Design review of an antibody Fv against ribosomal silencing factor RsfS

The target is RsfS from an Oscillospiraceae bacterium: MQTGAEERPEPLTGADPGTLANAIAHFLDGKKARDIRIINMKNKTDICDYMVLATGTSSTHVQTLGGEVEYQMSRRCVEPLHVEGRDNRNWLVLDYAHVLVHVFTKDTREFYNLEKLYAD

The starting Fv has these heavy-chain and light-chain variable domains: VH: QVQLQQSGPRLVRPSQTLSLTCAISGDSITTPGATWSWIRQSPSRGLEWLGRTYYNKEWYNDYAVSVKSRITVNPDTSRNQFTLQLNSVTPEDTALYYCARAEGVGGSPALYYIDYWGQGTLVTVSS VL: QSALTQPASVSGSPGQSITISCTGTSSDGRRYVSINWYQQHPDKAPKVLLYEVSKRPSGVSSRFSGSKSGNTASLTISGLQAEDQADYHCSSNILFFRTVFGGGTKLTVL

This is the structural model for those sequences.
Amino acid sequence: MQTGAEERPEPLTGADPGTLANAIAHFLDGKKARDIRIINMKNKTDICDYMVLATGTSSTHVQTLGGEVEYQMSRRCVEPLHVEGRDNRNWLVLDYAHVLVHVFTKDTREFYNLEKLYAD
Amino acid sequence: QVQLQQSGPRLVRPSQTLSLTCAISGDSITTPGATWSWIRQSPSRGLEWLGRTYYNKEWYNDYAVSVKSRITVNPDTSRNQFTLQLNSVTPEDTALYYCARAEGVGGSPALYYIDYWGQGTLVTVSS
Amino acid sequence: QSALTQPASVSGSPGQSITISCTGTSSDGRRYVSINWYQQHPDKAPKVLLYEVSKRPSGVSSRFSGSKSGNTASLTISGLQAEDQADYHCSSNILFFRTVFGGGTKLTVL
């Protein structure tokens, strides 16, 4: 019988950007984010290697999704370098260096249309 | 050709509200992909973006962190203009104020540059 | 406080090439998702010179060019002319949100 402290998940420190992107997509899915997309940014821009896009059903859900990503990544010893949009509530960006996480409301996602901006 | 014409008082007393208007000709304030900004310039701080308004099915605003508690940018579609209101001004708000239009890159306002500037309004905040 | 650092001044003689740098902090090096350059003559509003690092709007001379390496963008003016004497401002967006400007660079043509 195992007793004692709750076991922490395996760290993601130093994981390759693709592994980070997939983990983040999984956390977003676990909180019912809509339309989760991973965009490979290599050879398109030097700002990151991957973008993970997701849609929240409300401004509250956008913040919940962002909080879940931060929580799950922090348990795995990874903190964001920067976060933008906490006041905006319709678009949140979490900067995990080589992975940028974008959580939007549907109308805001359609307006900025990052998929089109970075289309091949 | 897009032109931005500014108007408003040039002297404002401390603690009052700075209010400026930018009238747009040659474009519509609801043009898709365009955003409408206020920027100020002072010798000590250089160019400083203050905030913007833009239309996508409804109106949205983004404000600089440094002024977000005091700023409002209001569109007026019937007059094709937008206003700056900056509350509780101090002498540190003395600056040359510009309105501006920003053009989205590749049809997206996520990346943009400022393609048209107003003529500038020097606003002095003093007693 | 500017998030983008530019030299306060640069100078050059007619015909020379000069370069103006625009540097973000090393910890933020990839956060600057768009680099734009504006030229401002005395008592005039700025005007866009370059956008997206290196693209020139119609009517801007090919003497103006831009590049970026890491967190440093550069504006290069070749074949320096007297009318190039102006202030030059870089700008970017922080993670697609806030626009920030560099502190500006005064170019003097000797």
């Amino acid at each position: 019988m195992q007793t004692g402290a709750e076991e922490r998940p395996e760290p993601l420190t130093g994981a390759d950007p693709g592994t980070l992107a997939n983990a983040i997509a999984h956390f977003l899915d676990g909180k019912k984010a809509r339309d989760i997309r991973i965009i490979n940014m290599k050879n398109k821009t030097d700002i990151c290697d991957y973008m993970v896009l997701a849609t929240g059903t409300s401004s509250t859900h956008v913040q919940t999704l962002g909080g879940e990503v931060e929580y799950q990544m922090s348990r795995r010893c990874v903190e964001p370098l920067h976060v933008e949009g906490r006041d905006n509530r319709n678009w949140l960006v979490l900067d995990y260096a080589h992975v940028l996480v974008h959580v939007f409301t549907k109308d805001t996602r359609e307006f900025y249309n990052l998929e089109k901006l970075y289309a091949d | 050709q897009v032109q931005l014409q500014q108007s408003g008082p040039r002297l404002v007393r401390p603690s009052q509200t700075l209010s400026l208007t930018c009238a747009i000709s040659g474009d519509s304030i609801t043009t898709p992909g365009a955003t409408w900004s206020w920027i100020r310039q002072s010798p000590s701080r250089g160019l400083e973006w203050l905030g913007r308004t833009y239309y996508n099915k409804e109106w949205y605003n983004d404000y600089a962190v440094s002024v977000k508690s005091r700023i409002t940018v209001n569109p007026d579609t019937s007059r094709n203009q937008f206003t700056l209101q900056l509350n509780s001004v101090t002498p540190e708000d003395t600056a040359l104020y510009y309105c501006a239009r920003a053009e989205g890159v590749g049809g997206s306002p996520a990346l943009y540059y400022i393609d048209y500037w107003g003529q500038g309004t020097l606003v002095t905040v003093s007693s | 406080q500017s998030a983008l650092t530019q030299p306060a001044s640069v100078s050059g003689s007619p015909g020379q090439s000069i370069t103006i740098s625009c540097t973000g902090t090393s910890s933020d090096g990839r956060r600057y998702v768009s680099i734009n350059w504006y030229q401002q003559h005395p008592d005039k509003a700025p005007k866009v010179l370059l956008y997206e690092v290196s693209k020139r709007p119609s009517g801007v001379s090919s003497r103006f060019s831009g590049s970026k390496s890491g967190n440093t963008a550069s504006l290069t003016i070749s074949g320096l002319q007297a009318e190039d004497q102006a202030d030059y401002h870089c700008s970017s967006n922080i993670l697609f949100f806030r626009t920030v400007f560099g502190g500006g660079t005064k170019l003097t043509v000797l």

Residues are numbered sequentially along each chain, not by an antibody scheme. All structures and binding outcomes described here come from computation, and none has been measured.

The site on the target has a helical part, a strand surface and a rim of loops. In the starting design, heavy-chain CDR-H2 and CDR-H3 meet the helical part at target D107, F111, Y112 and L117. Light-chain CDR-L3 lies across the strands, where hydrophobic target M51, W91, V93 and L100 sit alongside polar H82, E84 and D95. The target's loops supply D46 and I47 on the light-chain side, and D87, N88 and N90 toward the heavy chain.

Trial 1. The change is heavy-chain Y60L, in CDR-H2, and predicted binding is about on par with the starting design. The tyrosine only brushes target N90 and T108, and the leucine keeps a faint contact with N90 alone. Losing the ring and hydroxyl seems to cost little at such a peripheral position. The starting design remains the best design so far.

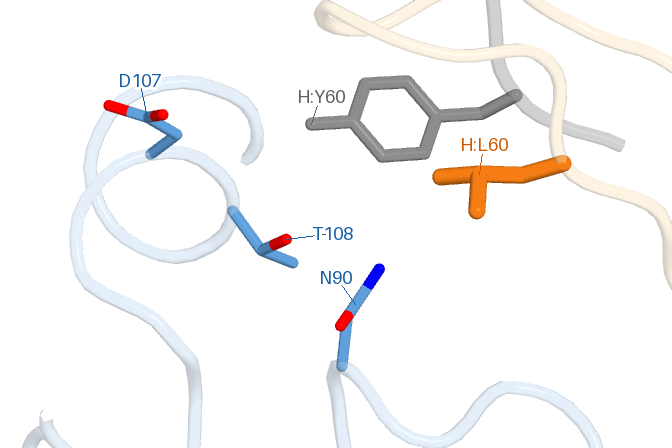
Heavy-chain Y60L is shown with the old side chain in gray, the new one in orange, and target N90, D107 and T108 in blue. Only one of the repeated predictions is pictured each time, with dashes for its possible hydrogen bonds; a bond that most other predictions lack is treated as absent in the text.

Trial 2. Heavy-chain Y60F, computed against the starting design, comes out roughly flat for binding. Phenylalanine keeps the ring without the hydroxyl and rests against target N90, which the tyrosine only grazes. Elsewhere, the backbone of light-chain G29 gains a hydrogen bond to target H82. These added contacts bring no clear advantage, and the change is not kept.

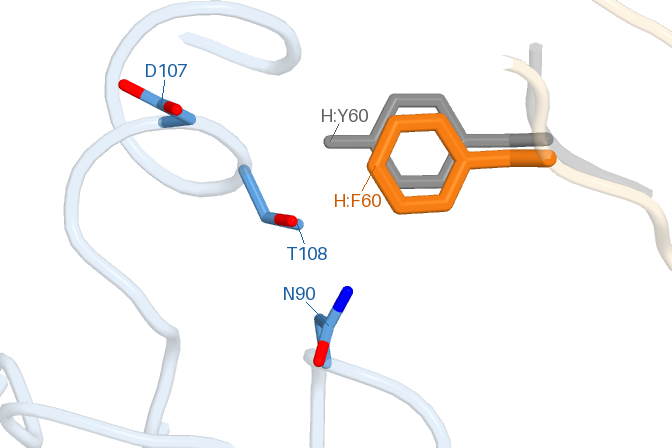
Heavy-chain Y60F is shown with target N90, D107 and T108.

Trial 3. According to the prediction, heavy-chain Y55N with light-chain F97R makes the binder neither clearly better nor worse at holding the target. Heavy-chain position 55 skims target F111 with either side chain. Light-chain F97, in CDR-L3, lies against target E84, G85, N88, W91 and V93, while the arginine retains N88 and W91 and hydrogen-bonds to the W91 backbone. That bond may make up for the smaller footprint, though the changes are not tested separately. Neither is carried forward.

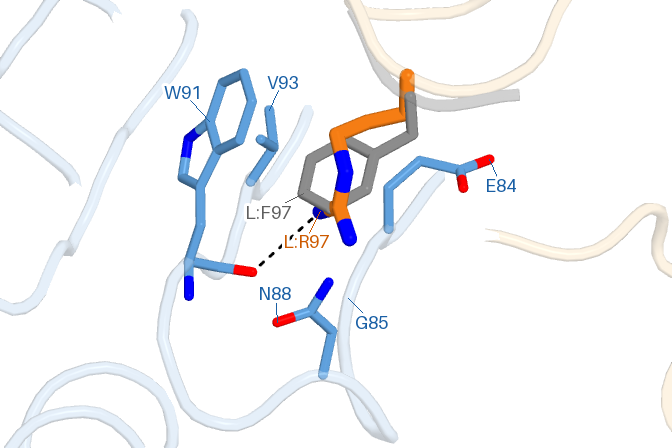
Light-chain F97R is shown among target E84, G85, N88, W91 and V93.

Trial 4. Per the model, heavy-chain A110R with light-chain R31L probably impairs recognition of the target severely. Beforehand, heavy-chain A110 in CDR-H3 sits against target Y112, and light-chain R31 in CDR-L1 forms a salt bridge with target D95. The variant cannot be placed reliably on the target, so its contacts are unknown. A long, charged arginine may fit poorly in the alanine's space, and leucine cannot pair with a carboxylate. Either could explain the loss, and both changes are dropped.

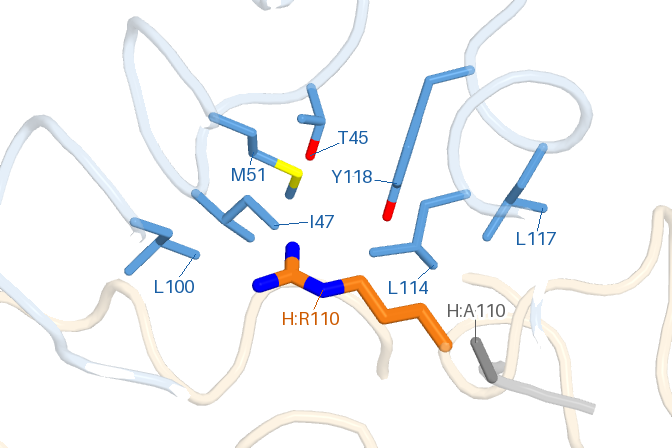
Heavy-chain A110R, with the variant laid onto the earlier design's pose, is shown near target I47, M51, L114, L117 and Y118.

Trial 5. With light-chain R98K, in CDR-L3, modelled binding is likely level with the best design so far. Lysine preserves the arginine's salt bridge to target E84, which suggests that either positive side chain serves here. Elsewhere, heavy-chain Y60 gains a hydrogen bond to target N90, while heavy-chain R52 loses its bond to target Y112. The arginine stays.

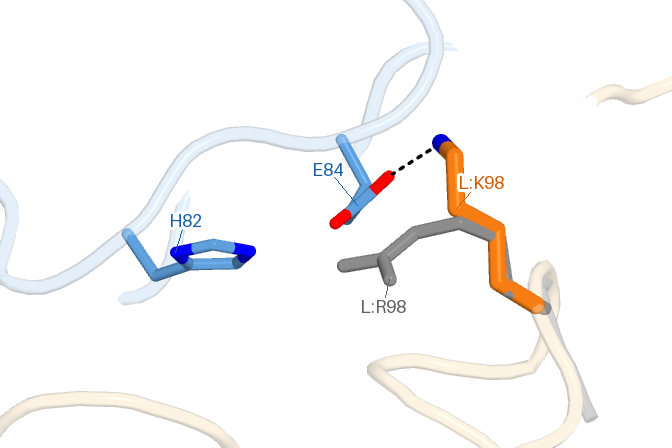
Light-chain R98K is shown beside target H82 and E84.

Trial 6. Heavy-chain Y54F and S108P are combined with light-chain L95G and F97Y, and the computed outcome is strongly negative for binding. No dependable bound structure emerges, so only the old contacts offer clues. Heavy-chain Y54 hydrogen-bonds to target Y112, and heavy-chain S108 to that residue's backbone; phenylalanine and proline both lack a hydroxyl, and proline also constrains the loop. Glycine removes the light-chain L95 side chain that covers target H82, E84, V93 and L100, while light-chain F97Y adds a hydroxyl to a ring lying against target W91 and V93. The loss cannot be assigned to any single change, and none is kept.

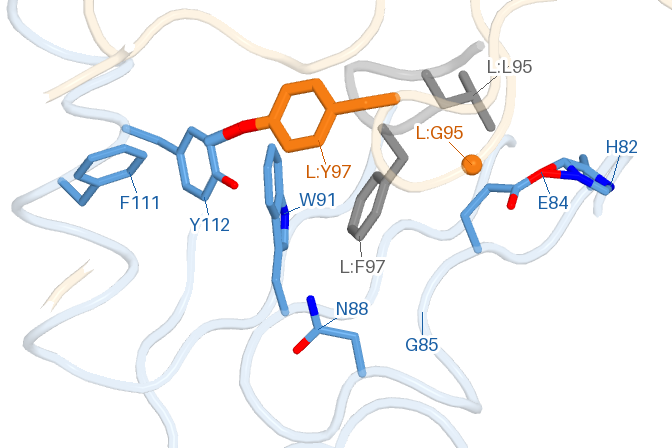
Light-chain F97Y and L95G are shown with target residues including H82, E84, N88 and W91.

Trial 7. Heavy-chain Y60L, S108I and L111F, together with light-chain R30Y, are predicted to make the binder much worse at holding the target. Heavy-chain I108 and F111 both keep contact with target L117, but the serine's hydrogen bond to the target Y112 backbone is gone. Light-chain position 30 trades faint contacts with target D46, I47 and H98 for packing against H82, which light-chain L95 no longer touches. Heavy-chain L60 stays peripheral, and heavy-chain E58 gains a hydrogen bond to target N90. Since heavy-chain Y60L alone is neutral, the missing serine bond and the rearrangement around target H82 are more plausible causes. The starting design still stands.

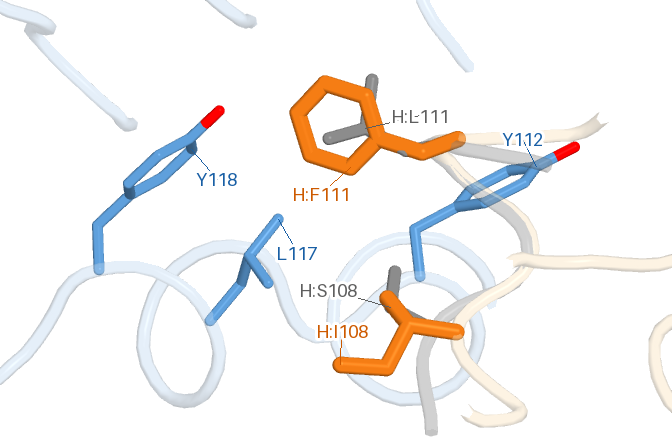
Heavy-chain S108I and L111F are shown with target Y112, L117 and Y118.

Trial 8. The change is light-chain V33S, in CDR-L1, and the binder is predicted to be tighter than the best design so far. Valine rests against target I47, whereas the smaller serine hardly reaches it. The contacts do not explain the gain, although a polar side chain may be more comfortable beside a target loop that also carries D46. This variant becomes the best design so far.

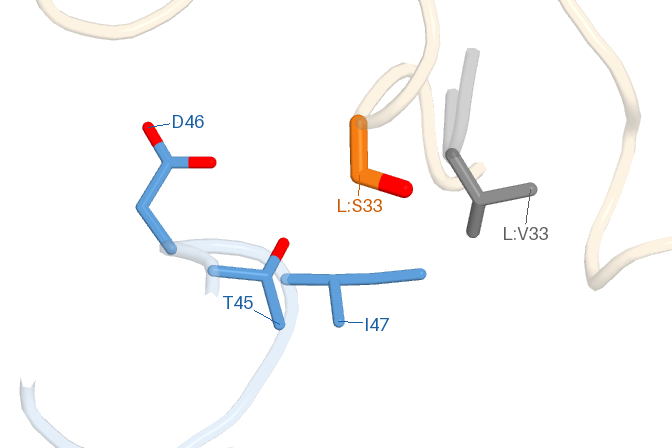
Light-chain V33S is shown beside target T45, D46 and I47.

Trial 9. Heavy-chain Y60D, computed against the design carrying light-chain S33, is essentially flat for binding. In this background the tyrosine lies against target N90, and the aspartate makes only glancing contact with target N88 and N90. With aliphatic, aromatic and acidic replacements all about neutral, the position appears to contribute little. The tyrosine is retained.

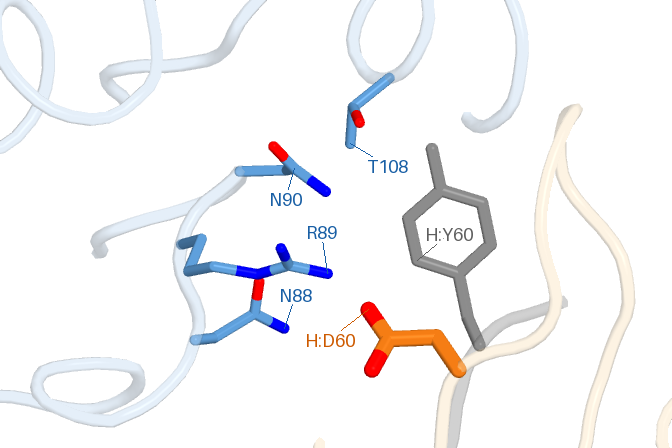
Heavy-chain Y60D is shown with target N88, R89, N90 and T108.

Trial 10. According to the prediction, heavy-chain Y54W with heavy-chain L111Y makes the binder worse at holding the target. The new CDR-H3 tyrosine keeps the leucine's contact with target L117 and adds packing and a hydrogen bond to target Y118. The tryptophan in CDR-H2 still meets target F111 but gives up both packing and hydrogen bonding with target Y112, which also loses its bond to heavy-chain R52 and its contact with heavy-chain A110. The losses around target Y112 seem to outweigh the gains at Y118, and neither change is kept.

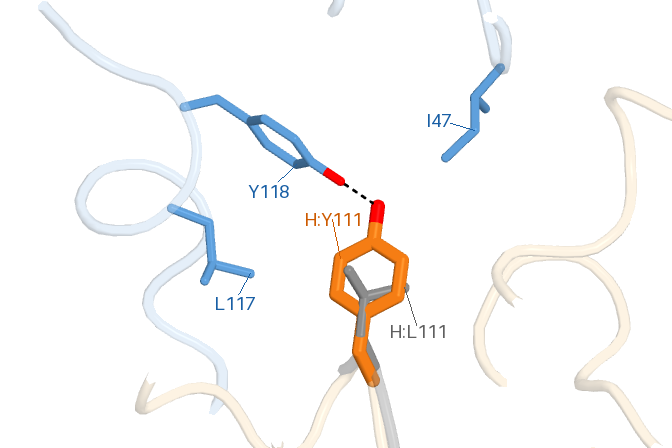
Heavy-chain L111Y is shown with target I47, L117 and Y118.

Trial 11. Per the model, heavy-chain P109F with light-chain F97T probably enhances recognition of the target. Like the proline, heavy-chain F109 lies against target F111 and Y112, but it also forms a backbone-to-backbone hydrogen bond with Y112. Replacing proline frees a backbone NH and may let CDR-H3 settle differently. Heavy-chain S108 now touches target N113 and bonds to its backbone, and heavy-chain T35 reaches target F111, although heavy-chain A110 loses its packing against target Y112. Light-chain T97 keeps only target W91 from the phenylalanine's broad footprint. The contacts point to the heavy-chain change as the source of the gain, but it is not tested alone. Both changes are carried forward.

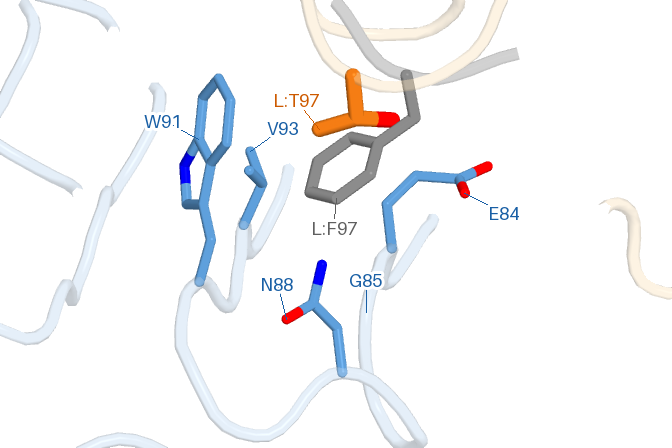
Light-chain F97T is shown among target E84, G85, N88, W91 and V93.

Trial 12. Heavy-chain G106N with the reversion heavy-chain F109P, computed against the best design so far, is strongly negative for binding. Position 106 merely shifts from grazing target K116 to grazing L117. The restored proline still meets target F111 and Y112 but lacks the backbone bond. Heavy-chain A110 regains target Y112, yet heavy-chain S108 loses its bond to target N113, and heavy-chain T35 and Y60 lose their packing against target F111 and N90 respectively. This largely mirrors trial 11 and suggests that proline is the poorer choice here, though the asparagine may share responsibility. Both changes are discarded.

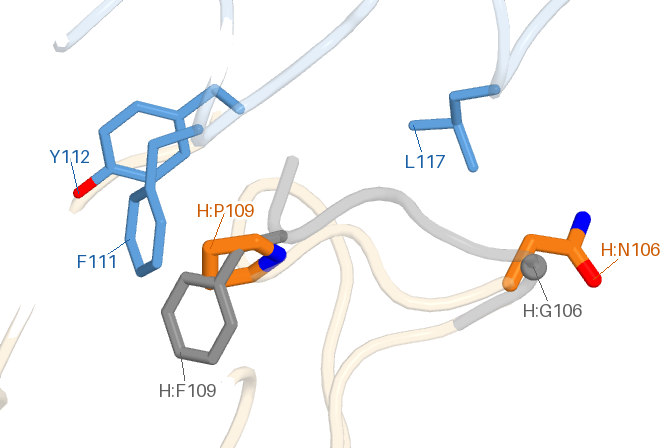
Heavy-chain F109P and G106N are shown with target F111, Y112 and L117.

Trial 13. With heavy-chain G33E, G106Q and I114F plus light-chain I94H, modelled binding is likely tighter than in the best design so far. Light-chain I94 simply rests against target E84, whereas histidine hydrogen-bonds to it and packs against target H82, a plausibly better match for this polar patch. Heavy-chain Q106 reaches target L117, where the glycine only skims K116. Heavy-chain G33 brushes target F111, but the glutamate makes no lasting contact, and neither does heavy-chain position 114 before or after. The histidine and glutamine are the likeliest contributors, though neither is isolated. All four changes are kept.

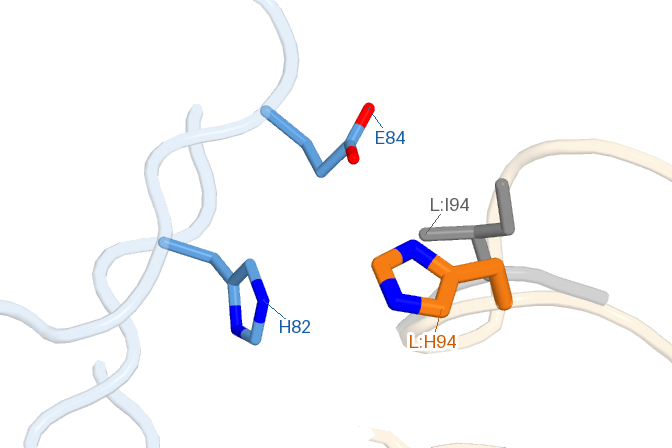
Light-chain I94H is shown beside target H82 and E84.

Trial 14. Heavy-chain Y54S is predicted to make the binder worse at holding the target. Serine still touches target F111, but the tyrosine's hydrogen bond to target Y112 disappears. Because this change comes alone, it is the clearest evidence for tyrosine here, probably because the ring holds a hydroxyl at a distance serine cannot span. The change is not kept.

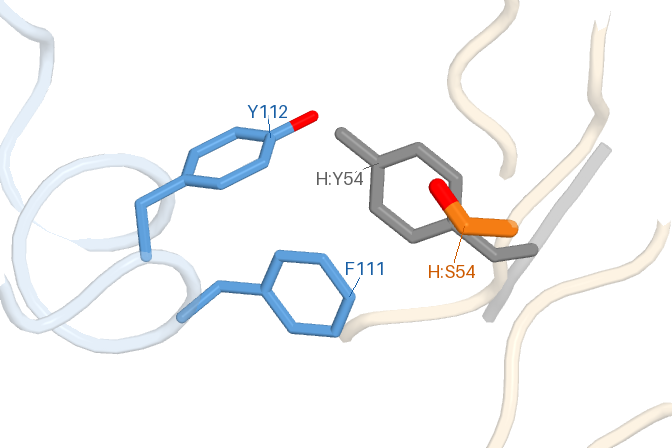
Heavy-chain Y54S is shown with target F111 and Y112.

The best design overall comes from trial 13, with a confidently modelled interface and far better predicted binding than the start. It carries heavy-chain G33E, G106Q, P109F and I114F, and light-chain V33S, I94H and F97T.

Its sequence is: VH: QVQLQQSGPRLVRPSQTLSLTCAISGDSITTPEATWSWIRQSPSRGLEWLGRTYYNKEWYNDYAVSVKSRITVNPDTSRNQFTLQLNSVTPEDTALYYCARAEGVQGSFALYYFDYWGQGTLVTVSS VL: QSALTQPASVSGSPGQSITISCTGTSSDGRRYSSINWYQQHPDKAPKVLLYEVSKRPSGVSSRFSGSKSGNTASLTISGLQAEDQADYHCSSNHLFTRTVFGGGTKLTVL

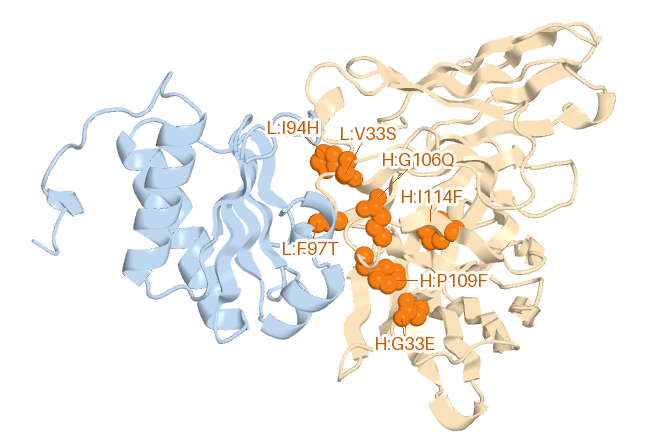
The whole final complex is shown with the target in pale blue, the binder in pale orange, and side chains that differ from the start as orange spheres.

The predictions favor a binder that surrounds target F111 and Y112 with both packing and hydrogen bonds. Here that means tyrosine at heavy-chain 54, supported by heavy-chain R52, and a CDR-H3 that can bond to the target backbone. The favored loop has serine at heavy-chain 108, phenylalanine at 109 and a small alanine at 110, while heavy-chain Q106 and L111 cover target L117.

On the strands, the favored design places hydrophobic light-chain L95 and F96 over target V93, L100, M51 and W91, and polar light-chain H94 beside target H82 and E84. Positive side chains meet the target's acids: heavy-chain K57 and K68 pair with D107 and D87, and light-chain R31, K68 and R98 with D95, D46 and E84. Lysine also serves at light-chain 98, serine is preferred to valine at light-chain 33, and heavy-chain 60 and light-chain 97 appear to accept varied side chains.

The predictions disfavor changes that give up hydrogen bonds to target Y112 from heavy-chain 54 or 108, even when contacts are added elsewhere. Proline at heavy-chain 108 or 109, arginine at heavy-chain 110, leucine at light-chain 31 and glycine at light-chain 95 also look best avoided. Apart from heavy-chain Y54S, these cautions rest on combined changes.